A tryptophan on an exposed strand is the landmark of this site on the gp53-like domain-containing protein from Megamonas funiformis. Beside it lies a sheet surface rich in leucine and isoleucine. No experiments were done, so every structure and binding effect here is a computational prediction.

Target sequence: MFHSPHCRLCEQWGKGHDTQTIIFPIAFTQQAFCCIVTPIGGGQGSDRVYSLSVKSFQILCGTNNDGLWLALGI

Starting sequence of the 80-residue minibinder: SRTFREEILALVAEESPTAVIFATKEEAAEEFARRFSLGNADFRAQLEENKLSPEQRKGIAENLINMAEGVERAKRWLES

Co-folded model of the target and the binder:
Amino acid sequence: MFHSPHCRLCEQWGKGHDTQTIIFPIAFTQQAFCCIVTPIGGGQGSDRVYSLSVKSFQILCGTNNDGLWLALGI
Amino acid sequence: SRTFREEILALVAEESPTAVIFATKEEAAEEFARRFSLGNADFRAQLEENKLSPEQRKGIAENLINMAEGVERAKRWLES
Repeated sequence: MFHSPHCRLCEQWGKGHDTQTIIFPIAFTQQAFCCIVTPIGGGQGSDRVYSLSVKSFQILCGTNNDGLWLALGI
Repeated sequence: SRTFREEILALVAEESPTAVIFATKEEAAEEFARRFSLGNADFRAQLEENKLSPEQRKGIAENLINMAEGVERAKRWLES
């Protein structure tokens, strides 16, 4: 029987396009703590995260904008 | 020196890896606190814009709430 590591806090990041469903490169095994979005084109105030789960989220970063995202979880 | 946006842009520009698993809770706590502090400052600065629409203010406020909730979840995990 193998002992697994105790803790798997994971930080993930990427780029996406407004309204895209972003699939995490590594699904969180327990919980997505948060996901933060900022637009690339210098847009303001449209940054949102919808449907955050251990596997994915929908990025909102302004009409026809690309956005950067960072997620943290276990 | 760097803003939150500049930090993420630099990570994405590296093209690989797109994730990191921290070896210890202490390493994770330090990095999360630093990035959260940058994100919080960036979004609060955006809220001081006088010409924002109601929709823009709502979006920034939701980001701040999401970050605050994430901090609380991370703190509980760190203390477990």

The binder's single strand pairs with the target backbone from Leu9 to that tryptophan, Trp13, while three binder helices cover the adjoining surface. Each trial mutates the parent sequence, meaning the best design so far.

Trial 1 changes Arg35 to Gln in helix 2, and the complex shows essentially unchanged predicted binding. Arginine forms a salt bridge with target Glu11 and packs against target Leu70. Neutral glutamine keeps only the Leu70 contact, suggesting that this bridge is dispensable. The parent sequence stays.

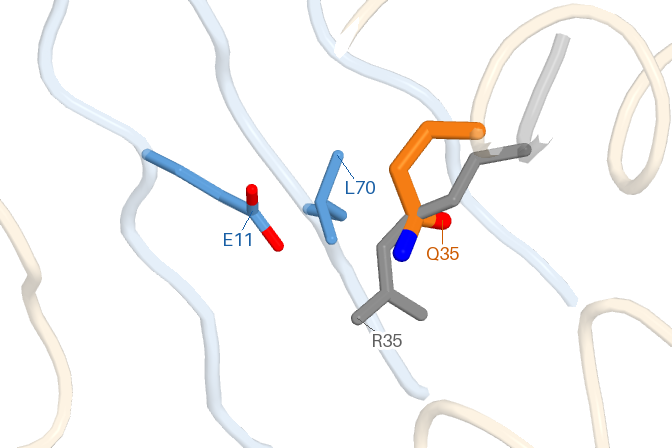
Arg35 to Gln beside target Glu11 and Leu70, with the old side chain gray, the new one orange and target residues blue. The close-ups each come from a single predicted structure, whose polar contacts are dashed; the description keeps to bonds found in a majority of the models.

In trial 2, the Ile21 to Lys variant is predicted to bind less avidly than the parent sequence. Isoleucine, on the binder strand, rests against target Arg8 and Cys10. The variant cannot be placed reliably, perhaps because lysine trades a compact nonpolar contact for a positive charge near that arginine.

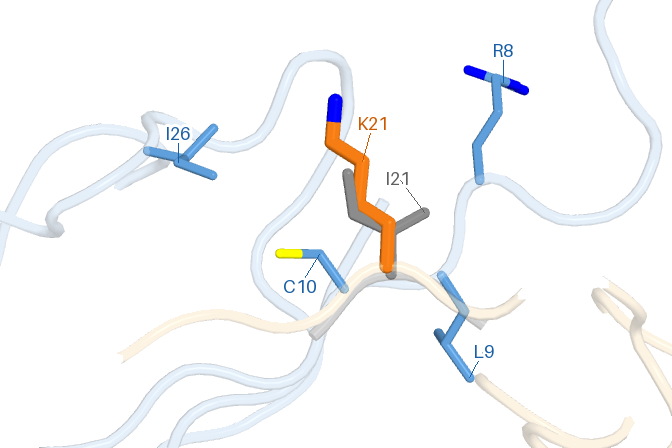
Ile21 to Lys near target Arg8, Leu9, Cys10 and Ile26.

Trial 3 combines Ala19 to Met, Phe32 to Met and Glu62 to Arg, and predicted affinity falls below that of the parent sequence. The strand's Ala19 fits against target Gln12 and Ile26, Phe32 in helix 2 meets target Cys34 and Leu72, and Glu62 in helix 3 pairs with target Arg48. Crowding, lost aromatic packing or charge repulsion could each contribute, but the variant's binding mode is uncertain.

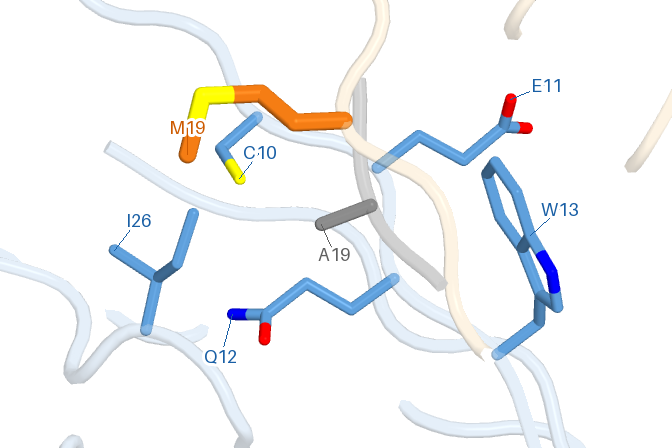
Ala19 to Met, overlaid on the parent pose, near target Gln12, Trp13 and Ile26.

Trial 4 makes Phe4 to Lys, Ile21 to Gln and Arg35 to Tyr. The modelled complex shows impaired binding and no dependable arrangement. Phe4 in helix 1 normally covers target Ile36, Thr38 and Leu70, a largely nonpolar patch ill suited to lysine. Ile21 also turns polar and Arg35 gives up its charge, so the cause is unresolved.

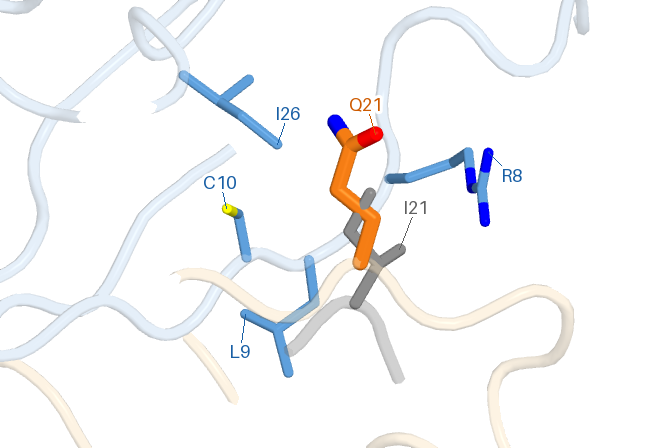
Ile21 to Gln near target Arg8, Leu9, Cys10 and Ile26.

The trial 5 variant, with Phe4 to Gln, Pro17 to Ala and Thr18 to Pro, is expected to bind less avidly. In the parent sequence, the backbones of residues 17 and 18 hydrogen-bond to target Trp13. Proline lacks an amide hydrogen and could disrupt strand pairing, though losing the Phe4 ring may matter as much. No trustworthy pose emerges.

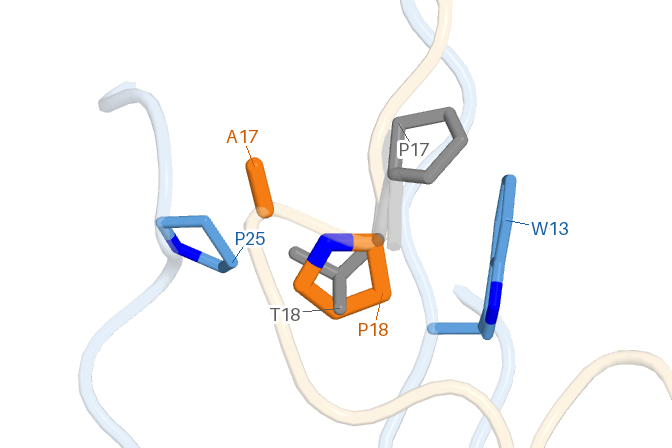
Thr18 to Pro and Pro17 to Ala near target Trp13 and Pro25.

In trial 6, computed affinity after Val20 to Leu stands about level with that of the parent sequence. This strand position keeps its backbone bond to target Glu11 and its packing on target Trp13, but stops packing on Glu11. The extra bulk brings no evident benefit and is not kept.

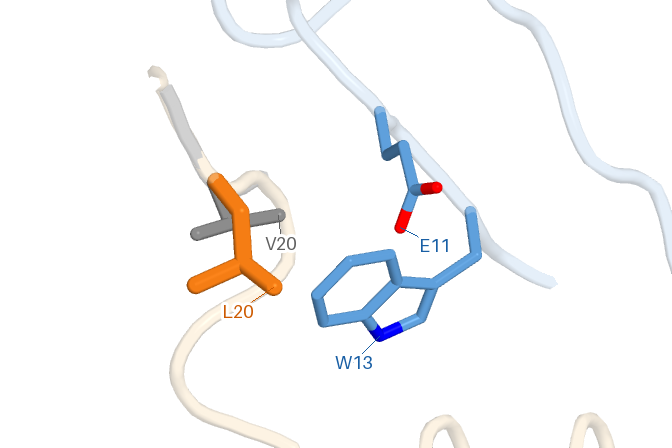
Val20 to Leu beside target Glu11 and Trp13.

Following Phe4 to Asp, Lys58 to Gln and Trp77 to Met in trial 7, predicted binding is impaired. In helix 3, Lys58 only grazes target Arg48, but Trp77 spans target Cys7, Leu9, Phe33 and Ile74. Removing two aromatic side chains from nonpolar patches plausibly explains the loss, although the new contacts cannot be established.

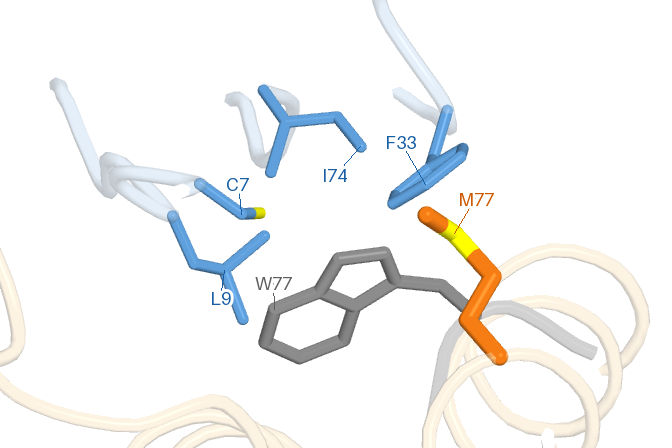
Trp77 to Met among target Cys7, Leu9, Phe33 and Ile74.

In trial 8, the Thr18 to Gly variant is predicted to bind far more avidly. The backbone bond to target Trp13 persists, and nearby binder residues gain contacts: Glu15 hydrogen-bonds through its backbone to Trp13, Val12 reaches target Lys15, and Pro17 meets target Pro25. Glycine's small size and flexibility may let the preceding loop settle closer. This becomes the parent sequence.

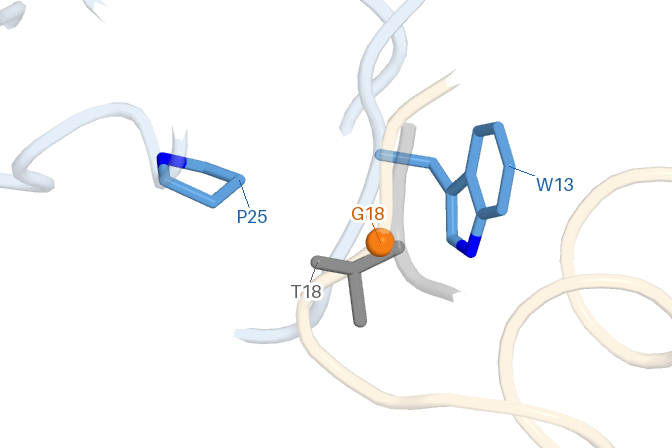
Thr18 to Gly near target Trp13 and Pro25.

In trial 9, predicted affinity after Phe36 to Ala is about level with that of the parent sequence. Neither side chain at this helix 2 position makes steady contact with the target, which fits the indifference. Phenylalanine is retained.

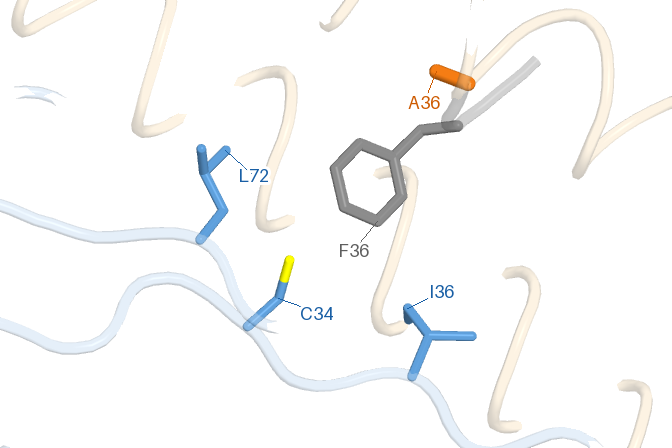
Phe36 to Ala near target Cys34, Ile36 and Leu72.

Following Arg73 to Tyr in trial 10, the modelled complex shows impaired binding. Both side chains pack from helix 3 against target Phe33, but only arginine hydrogen-bonds to its backbone. The added ring apparently does not replace what the long, flexible donor offers.

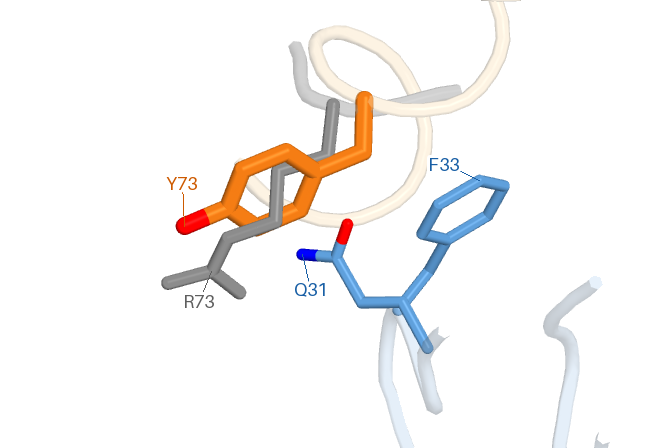
Arg73 to Tyr beside target Gln31 and Phe33.

The trial 11 variant, with Gly18 to Leu, Arg35 to His and Gln56 to Asn, is expected to bind far less avidly and has no reliable pose. Leucine restores bulk beside target Trp13, a plausible cause given trial 8. However, the mutations also shorten Arg35, which pairs with target Glu11, and Gln56 in helix 3, which lies against target Gln44 and Gly45.

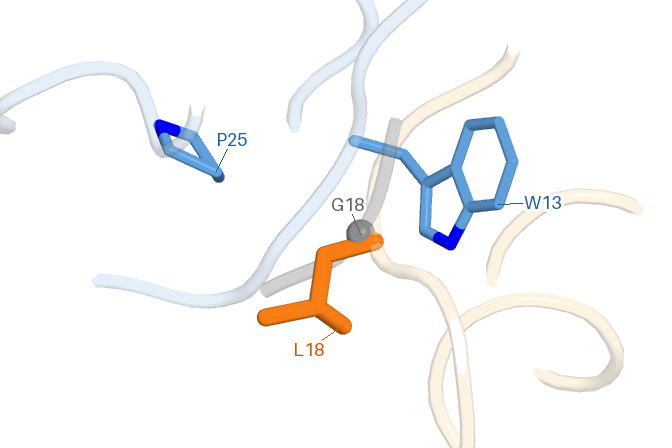
Gly18 to Leu near target Trp13 and Pro25.

Trial 12 brings Val20 to Arg, Ile60 to Thr and Trp77 to Tyr, and computed affinity stands above that of the parent sequence. Arg20 keeps the strand pairing and Trp13 packing while adding a salt bridge to target Glu11. Tyr77 gives up target Cys7, still covers Leu9, Phe33 and Ile74, and hydrogen-bonds to the target's Arg8 backbone. Thr60 in helix 3 merely brushes target Gly45.

Elsewhere, binder Phe36 now reaches target Leu70, and binder Arg73 loses its hydrogen bond, so that bond is apparently not essential. The new polar contacts may explain the gain, but no mutation is tested alone. All three enter the parent sequence.

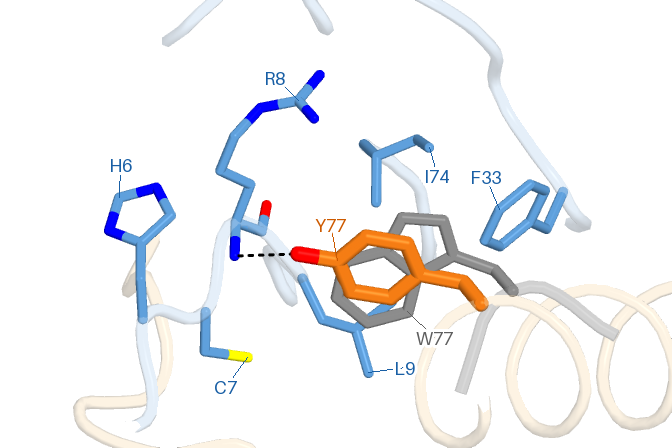
Trp77 to Tyr among target Cys7, Arg8, Leu9, Phe33 and Ile74.

Following Leu11 to Val in trial 13, predicted binding is severely impaired. This helix 1 position still touches target Trp13 but loses its backbone hydrogen bond to it, and binder Val12 parts from target Lys15. Valine is shorter and less suited to helices, so it may unsettle the fit around the tryptophan.

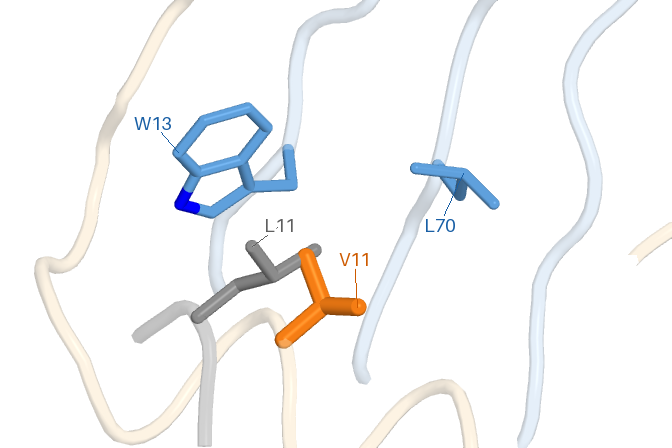
Leu11 to Val near target Trp13 and Leu70.

The trial 14 variant, with Phe4 to Leu, Gly18 to Asn and Gln46 to Glu, is predicted to bind far less avidly. Leu4 keeps target Ile36 but loses Thr38 and Leu70. Asn18 pairs with and packs on target Trp13, yet all the contacts that arrived with glycine disappear. Glu46 in helix 2 rests on target Gln44, which glutamine only skims. Either of the first two mutations could account for the drop.

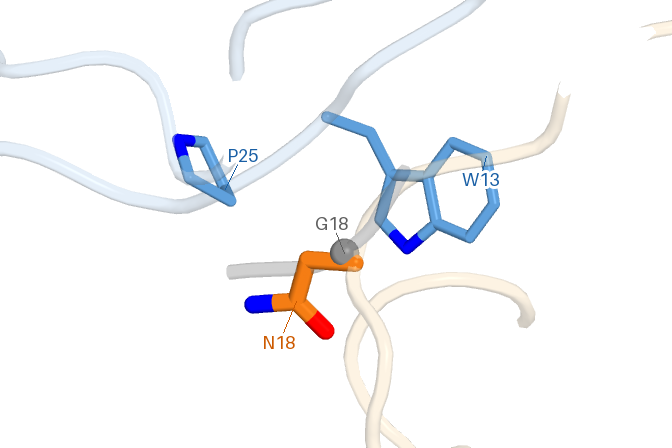
Gly18 to Asn near target Trp13 and Pro25.

In trial 15, predicted affinity after Ile21 to Arg, Phe22 to Leu and Ala74 to Arg stands far below that of the parent sequence. Phe22, just past the strand, normally lies on target Leu9 and Glu11, and Ala74 in helix 3 sits against target Phe33. The pose is uncertain, but Arg21 may repel target Arg8, and Arg74 may simply lack room.

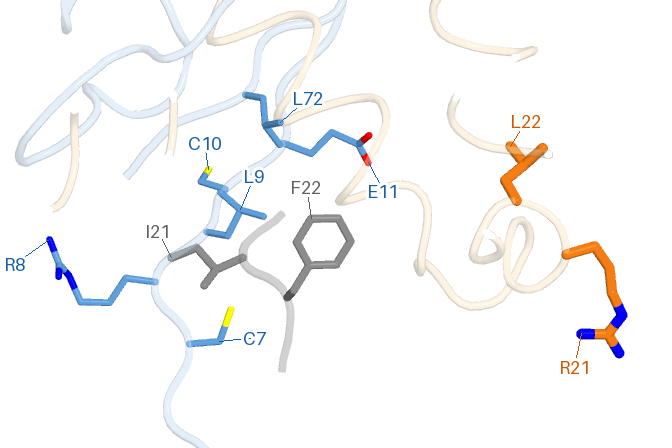
Ile21 to Arg and Phe22 to Leu, overlaid on the parent pose, near target Arg8, Leu9, Cys10 and Glu11.

Following Arg5 to Asn, Phe22 to Ile and Gln56 to Asn in trial 16, the modelled complex shows greatly impaired binding. Arg5 in helix 1 hydrogen-bonds to the backbone of target Pro39 and Ile40, whereas asparagine hardly reaches Thr38. Asn56 leaves target Gly45, and binder Tyr77 loses target Arg8. Ile22 preserves its position's contacts, which points tentatively to the two shortened polar side chains.

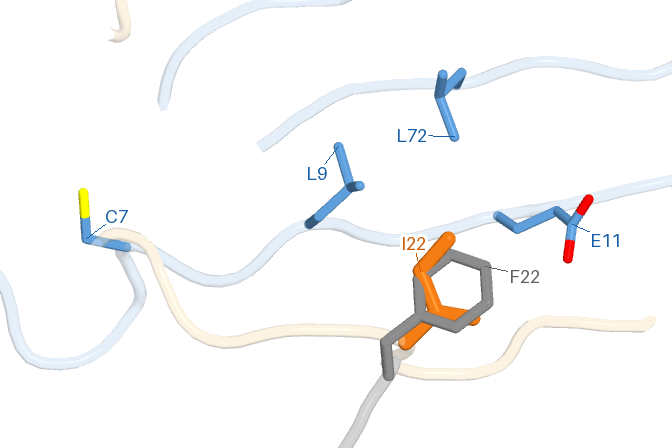
Phe22 to Ile near target Cys7, Leu9, Glu11 and Leu72.

The best design is the trial 12 variant, carrying Thr18 to Gly, Val20 to Arg, Ile60 to Thr and Trp77 to Tyr. Its interface is confidently modelled, and its predicted binding is far better than at the start.

Final sequence: SRTFREEILALVAEESPGARIFATKEEAAEEFARRFSLGNADFRAQLEENKLSPEQRKGTAENLINMAEGVERAKRYLES

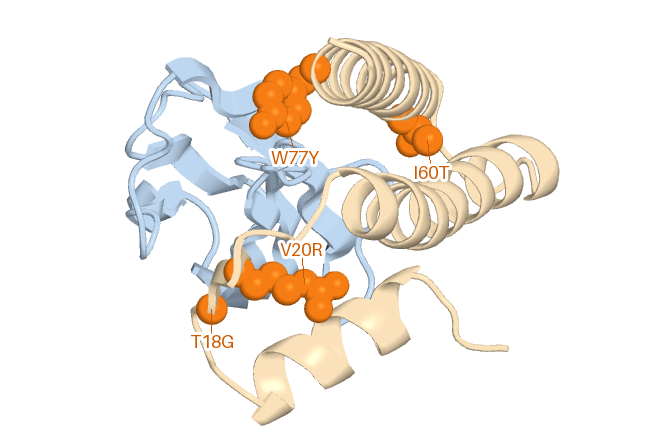
The final complex, with the target pale blue, the binder pale orange and side chains that differ from the start as orange spheres.

The predictions favor a binder strand paired with target Leu9 to Trp13, with glycine at binder position 18 and leucine at 11 fitting around the tryptophan. They also favor nonpolar Ile21 against target Arg8 and Cys10. Arg20 facing target Glu11 and Tyr77 against target Leu9 and Phe33 are supported as part of a combination.

On weaker evidence from combined mutations, the models prefer aromatic Phe4 over target Ile36 and Leu70, small residues at binder positions 19 and 74, and the reach of Arg5 and Gln56 toward the target's loops. Positions 35 and 36 look more tolerant, at least in the backgrounds tested. Changes to avoid are a side chain at 18, valine at 11, positive charge at 21 and tyrosine in place of Arg73.